Biochemist: The target is Omega-protein from Bacillota.

Target sequence: MGHRLVIAEKPSVAQSIAKVIGADKRQDGYLEGNGYLVSWCVGHLVELCEPQDYDLKYDKWKKEDLPILPDPFRYQVSAETKKQFQKLKELMEMDDVEELIEATDAGREGELIFRLVYQEAHCRKPFQRLWISSMEDNAIHEGFRNLKPSSAYDALYEAALCRERADWLVGINGASISAVGFRTCWMNWRI

Starting minibinder sequence: MLRIRVIYARNGIILIEIEGEPTEEERREIVRQLRRRAREARRRGYRVIIRRYGRLIVIVIYDPNDPSDRYYHREILFVILPRELVDELLN

Modelled complex:
Amino acid sequence: MGHRLVIAEKPSVAQSIAKVIGADKRQDGYLEGNGYLVSWCVGHLVELCEPQDYDLKYDKWKKEDLPILPDPFRYQVSAETKKQFQKLKELMEMDDVEELIEATDAGREGELIFRLVYQEAHCRKPFQRLWISSMEDNAIHEGFRNLKPSSAYDALYEAALCRERADWLVGINGASISAVGFRTCWMNWRI
Amino acid sequence: MLRIRVIYARNGIILIEIEGEPTEEERREIVRQLRRRAREARRRGYRVIIRRYGRLIVIVIYDPNDPSDRYYHREILFVILPRELVDELLN
Repeated sequence: MGHRLVIAEKPSVAQSIAKVIGADKRQDGYLEGNGYLVSWCVGHLVELCEPQDYDLKYDKWKKEDLPILPDPFRYQVSAETKKQFQKLKELMEMDDVEELIEATDAGREGELIFRLVYQEAHCRKPFQRLWISSMEDNAIHEGFRNLKPSSAYDALYEAALCRERADWLVGINGASISAVGFRTCWMNWRI
Repeated sequence: MLRIRVIYARNGIILIEIEGEPTEEERREIVRQLRRRAREARRRGYRVIIRRYGRLIVIVIYDPNDPSDRYYHREILFVILPRELVDELLN
């Protein structure tokens, strides 16, 4: 007789889902009912480490320190959202929670939000994906009848990771560089 | 067929995302152009560094005699490739 932990992207979505599935008994940091626990992220809880986290010399980096190319990239829990991350980790670790339901918004960002929390919490419990684009009651019910395997969204997660890392690298390394060569080369690839 | 998006192109940095199923010709052309640019840079005395982060490939070209990039010769390509192309590029 195990529980399923539903993790939404934000509190309002968690409340909407909880109402539909009959899990609206309020607890500290989650909602409960019908074999479900429902909790939430508050947007991104886990972020990429900053350059100075890799080497203290990067606290005030110079052009000679560029490019900064982490190997590997490292992640950290955001200070502003640490309490919510810790609550989710505690819920994931509860003995009677047997599986998770990923219920962050459908798309790259929602996939990244959940997967980074799952990874950072070192969770090993299986999860399924609630993939819905509407908060209408019927859409939520149908979504729970048709939960998707997590592997169906591995490619979407990989794409989101690649983009987040690319954006970080561009932001860090872009301030000191100008030139022409690659720009000319890639113009011929347009469809 | 591939879809190619230029996400960022300023100051010697270009970020490109490539999605979809490449044709054999698209595959060969992308690999050829990447290799050609690397060869051209090395002939001019520049160094070439390549890093892989999954589907993200980073190529840095820089002048080893100008490590602070005073003359703005440093170039960095960030390209997100379909997995098939990443595998081909790494030989």

Structural biologist: Every structure and binding outcome here is computed, with no affinity measurements behind it.

Biochemist: How would I7L, N11D and I76V together change the binder's engagement with the target?

Structural biologist: They weaken predicted engagement, so the starting design remains the parent. The strand substitutions keep their partners, position 7 against target R163 and position 76 against target I177. In the binder's loop, N11 rests on target S178, whereas the charged D11 finds no lasting partner. That loss may matter, but the three substitutions aren't separated.

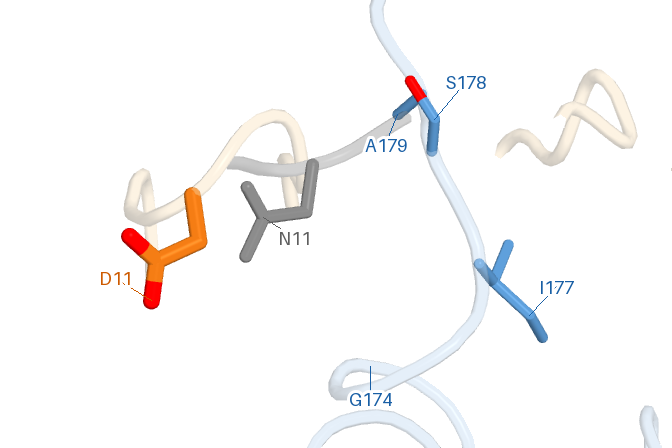
N11D near target G174, I177, S178 and A179, with the old side chain gray, the new one orange and target residues blue. Each close-up shows one of several predicted models, with close polar atoms joined by dashes; the description keeps to bonds found in a majority of the models.

Biochemist: If H73N were the only difference from the parent, would binding remain the same?

Structural biologist: Yes, it is predicted to stay about level, and the parent stands. Both histidine and asparagine at this loop position only graze target S178 and A179, so there seems little to lose.

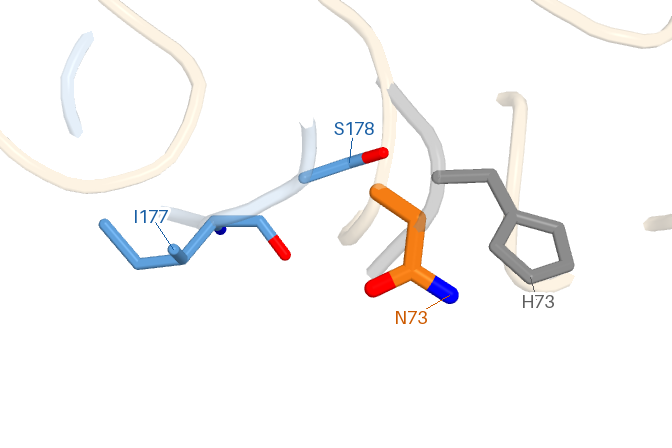
H73N beside target I177 and S178.

Biochemist: Is binding better after Y72S, or not?

Structural biologist: Not better; predicted binding is essentially unchanged, so Y72 stays. Its ring lies against target S178, while the small serine just brushes V180. That loop contact is apparently dispensable.

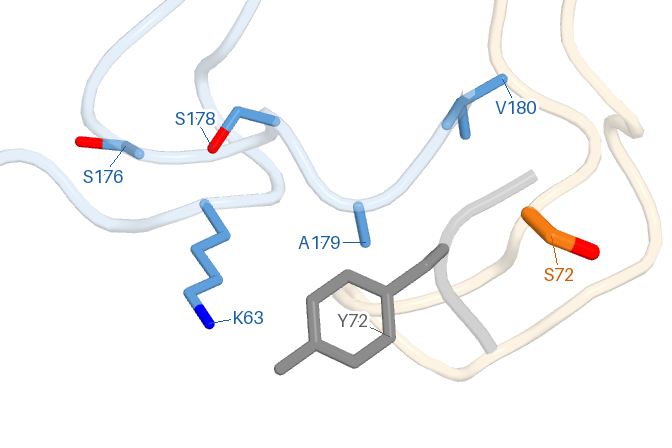
Y72S with target K63, S178, A179 and V180.

Biochemist: Does R74M weaken or strengthen the binder's association with the target?

Structural biologist: It strengthens the predicted association, and this candidate becomes the parent. In the binder's fifth strand, R74 hydrogen-bonds to the backbone of target K63 and leans on L66 and I177. Methionine gives up the bond but keeps those nonpolar contacts and adds target P67. A flexible, uncharged chain probably suits this greasy patch better. Next door, binder E75 gains contact with target T184 and W186 and a hydrogen bond to the T184 backbone, though binder Q33 leaves target W189.

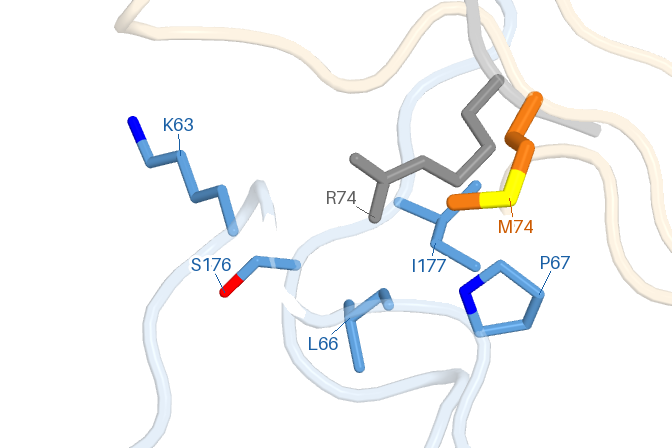
R74M among target K63, L66, P67 and I177.

Biochemist: Does N11Q strengthen how the binder holds onto the target?

Structural biologist: No, predicted binding stays roughly where it was, and N11 is kept. Asparagine now only skims target I177 and A179; the longer glutamine also reaches S178 and F182, just as lightly. Binder R10 gains a hydrogen bond to the target G174 backbone while binder E75 loses its bond to T184, changes that may offset each other.

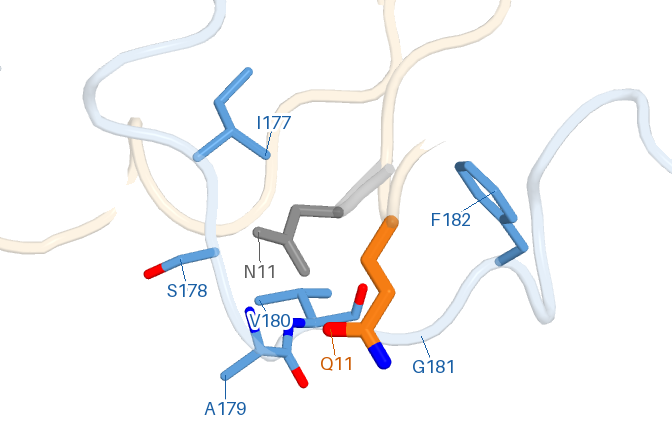
N11Q near target I177, S178, A179 and F182.

Biochemist: Is the binder worse than the parent after A9V, L15F and I30V?

Structural biologist: Yes, it is predicted to bind worse, so none carries forward. In the second strand, L15 lies against target A166 and V170; the bulkier phenylalanine keeps A166 but trades V170 for R163. Position 9 loses a faint touch on target M187, and helix position 30 still meets target I191. Binder E75 also lets go of target T184. A poorer fit of the ring is plausible, but the cause isn't isolated.

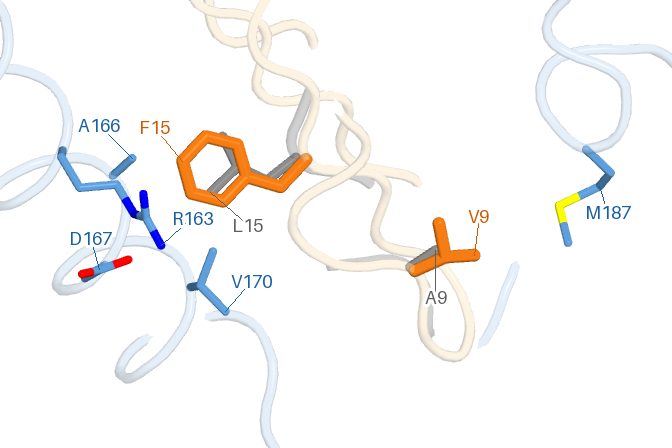
L15F and A9V with target R163, A166, V170 and M187.

Biochemist: How would E75M change engagement?

Structural biologist: It weakens engagement in the prediction, so E75 stays. This fifth-strand glutamate lies along target F182, R183, T184 and W186 and hydrogen-bonds to the T184 backbone. Methionine retains only the aromatic partners, and binder M74 slips off target L66. I infer that this site needs a polar group able to engage the backbone, which a greasy chain cannot replace.

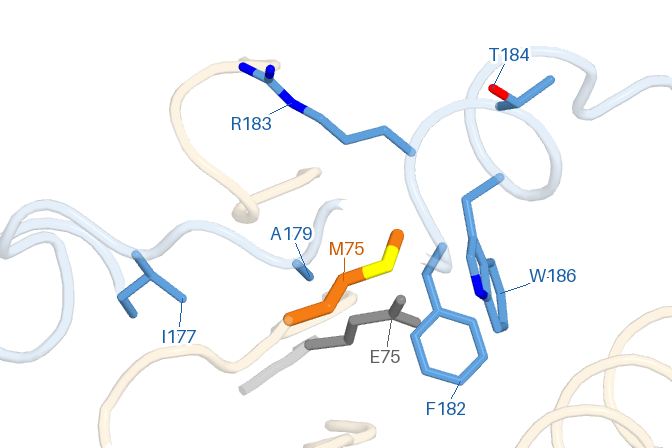
E75M against target F182, R183, T184 and W186.

Biochemist: With M74I as the only difference, would binding remain the same?

Structural biologist: No, it is expected to decrease, and methionine is retained. M74 spans target L66, P67 and I177, but the shorter, branched isoleucine reaches only I177. Binder E75 loses target T184 as well, although binder S68 gains a backbone hydrogen bond to target K63. Taken with the arginine result, this suggests position 74 needs reach as well as nonpolar character.

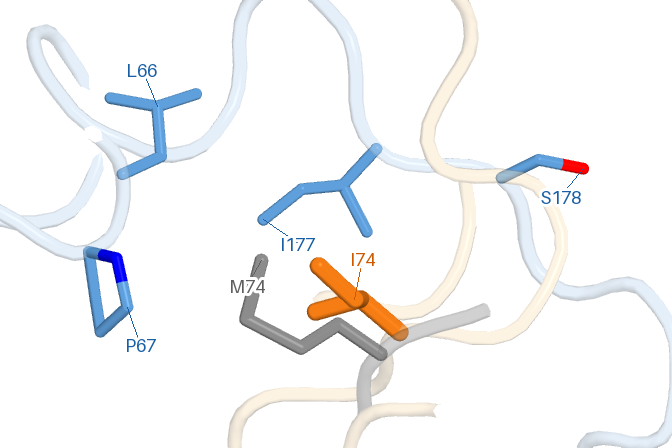
M74I with target L66, P67 and I177.

Biochemist: Is binding better after Y62R, F78I and E84A, or not?

Structural biologist: Better, by prediction, and this candidate becomes the parent. In the fourth strand, Y62 has no stable partner, whereas the long arginine donates a hydrogen bond to the target L66 backbone. In the fifth, replacing F78 with the smaller isoleucine keeps target L169 and exchanges V170 for A166. Loop position 84 stays off the target either way.

Elsewhere, binder R55 gains a salt bridge to target E158 and a hydrogen bond to the A155 backbone. Binder L56 adds target C162, while binder Y53 leaves target L169. The binder may sit better along this target helix, but no single substitution can take the credit.

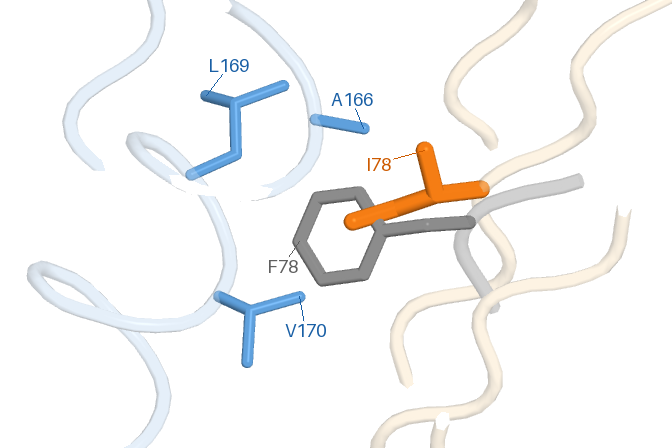
F78I beside target A166, L169 and V170.

Biochemist: Do Y46F, R51E and Y71K weaken or strengthen the association?

Structural biologist: They weaken it in the model, so the parent is unchanged. Loop position 46 still meets target F182. Strand position 51 keeps target L69, but glutamate puts a negative charge near target D71, which likely repels it. Loop residue Y71 touches target S178, and lysine loses that contact. The salt bridge from binder E19 to target R108 also disappears, as do the hydrogen bonds from binder R55 and S68. Any of these could contribute.

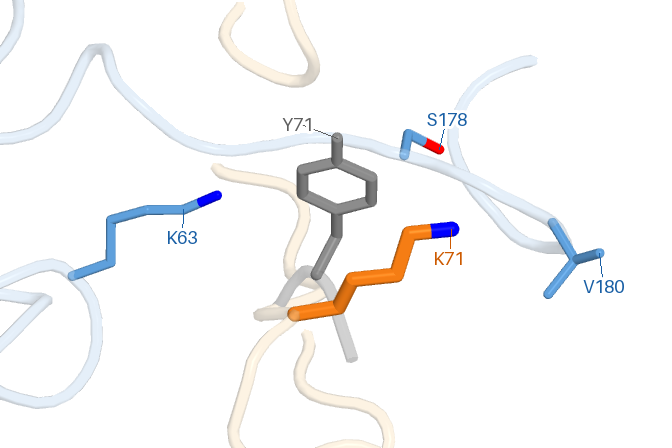
Y71K near target K63, S178 and V180.

Biochemist: Does E29P strengthen the binder's hold?

Structural biologist: No, the computed hold is about the same, and E29 stays. Neither residue at this helix position makes lasting contact with the target. Proline can disturb a helix, and contacts do shift: binder E17 gains a salt bridge to target R163, while binder R55 loses its bond to target A155. No net penalty shows.

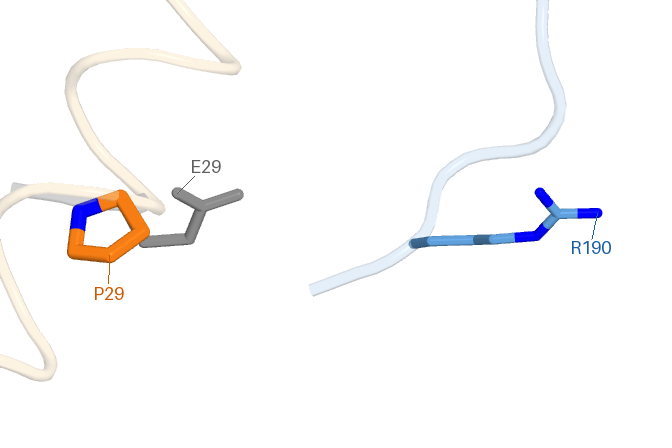
E29P with target R190.

Biochemist: Is it a worse binder after R55K, L77F and I78V?

Structural biologist: Yes, predicted binding is worse, and all three are dropped. Loop residue R55 forms a salt bridge with target E158 and bonds to the A155 backbone. Lysine still touches E158 but makes neither interaction, perhaps because it lacks arginine's broad hydrogen-bonding tip. In the fifth strand, position 77 keeps target W186, while valine at 78 retains A166 but loses L169. Either the polar or the nonpolar losses could be responsible.

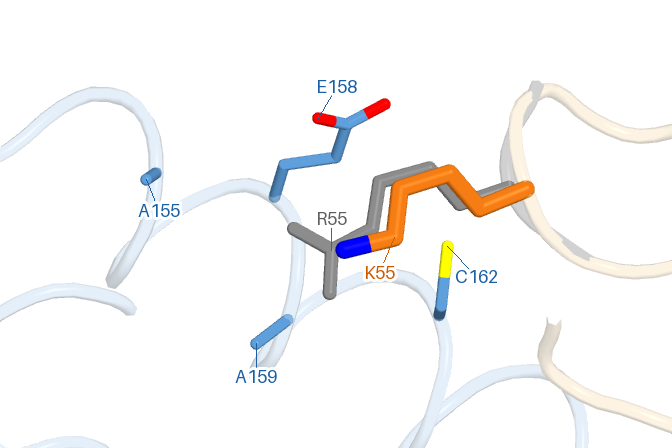
R55K beside target A155, E158, A159 and C162.

Biochemist: How would Y53F, S68G and R83F change engagement?

Structural biologist: They weaken modelled engagement, so the parent stands. In the third strand, Y53 nestles against target P70 and F73 and hydrogen-bonds to the P70 backbone. Phenylalanine keeps the ring contacts and adds target D71, but has no hydroxyl for that bond. In the loops, G68 loses the backbone hydrogen bond that S68 makes to target K63, and F83 loses R83's salt bridge to target E158 and contact with A155. Each removes a polar link, so the blame can't be assigned.

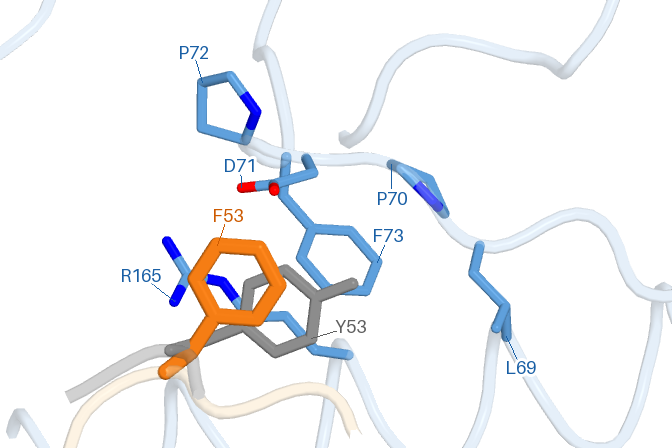
Y53F among target P70, D71 and F73.

Biochemist: If L34M, R37Q and I61V were the only differences, would binding remain the same?

Structural biologist: Yes, it is expected to be much the same, and none is adopted. In the binder's helix, L34 meets target W186 and W189, while methionine keeps only W189. R37 lies on W186, and glutamine extends to target F182 and C185 too. At strand position 61, valine turns a glancing touch on F182 into firmer contact. Binder E19 loses its salt bridge to target R108. Gains and losses may simply balance.

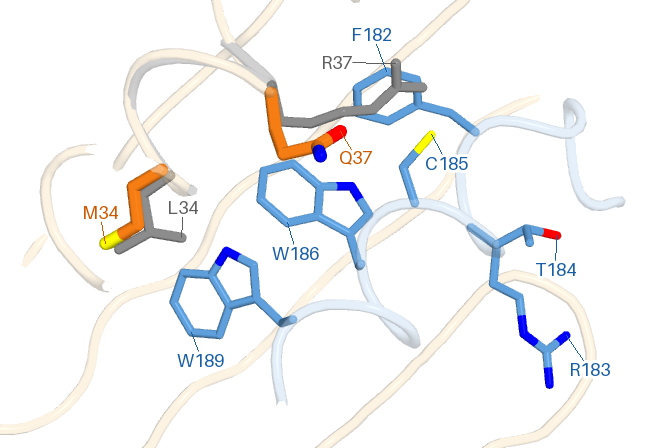
R37Q and L34M with target F182, C185, W186 and W189.

Biochemist: Is binding better after R37L, Y53F and D69E, or not?

Structural biologist: No, it is predicted to be worse, so the parent is kept. Helix position 37 moves from target W186 to F182. Loop position 69 goes from grazing target K63 to making a backbone hydrogen bond with it. F53 again lacks the bond to target P70, and binder R55 and L56 lose close contact with target E158 and C162, respectively. Both candidates containing Y53F fare worse, which hints that the hydroxyl matters, though it is never removed alone.

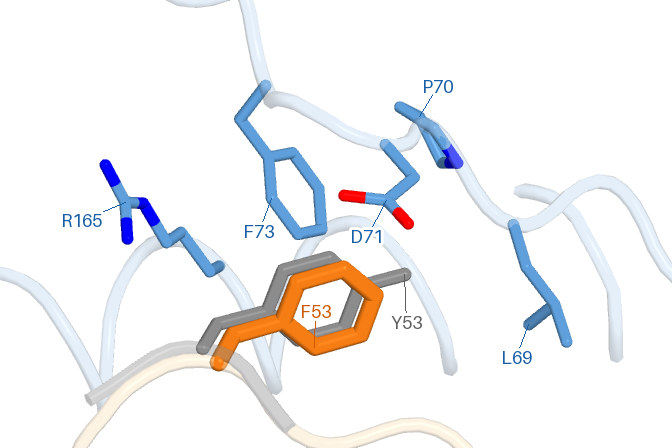
Y53F near target L69, P70, D71 and F73.

Biochemist: Which design comes out best overall?

Structural biologist: The one carrying R74M, Y62R, F78I and E84A. It is predicted to bind far better than the start, with a confidently modelled interface.

Final sequence: MLRIRVIYARNGIILIEIEGEPTEEERREIVRQLRRRAREARRRGYRVIIRRYGRLIVIVIRDPNDPSDRYYHMEILIVILPRALVDELLN

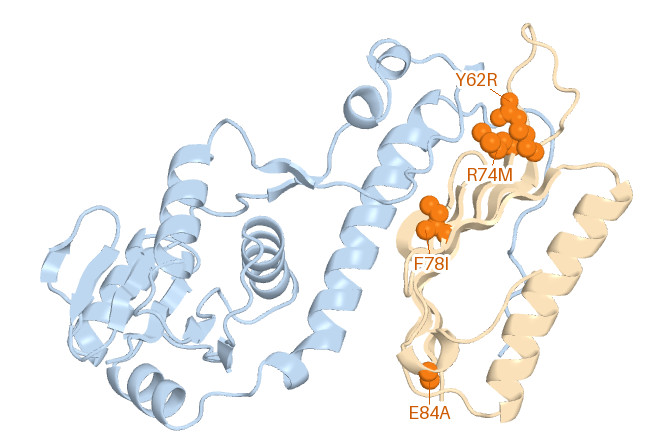
The final complex, with the target pale blue, the binder pale orange and side chains that differ from the start as orange spheres.

Biochemist: What does this target want from a binder?

Structural biologist: The predictions favor a broad nonpolar surface secured by polar links. Binder L15, L56, I78 and I80 line the target helix from C162 to L169, while binder I4, I14, I16, I18, I30, L34 and L77 cover target W186, W189 and I191. The clearest preferences, from single substitutions, are a long, unbranched, nonpolar chain at binder position 74 for target L66, P67 and I177, and glutamate at 75 to hydrogen-bond with target T184.

With less certainty, they favor binder arginines at 55 and 83 for target E158, arginine at 62 for the target L66 backbone, tyrosine at 53 for the target P70 backbone, and isoleucine at 78. Binder positions 29, 72 and 73 tolerate the replacements tried.

They argue against arginine or isoleucine at binder position 74 and methionine at 75 and, more tentatively, against placing an acid near target D71 or stripping away those polar links.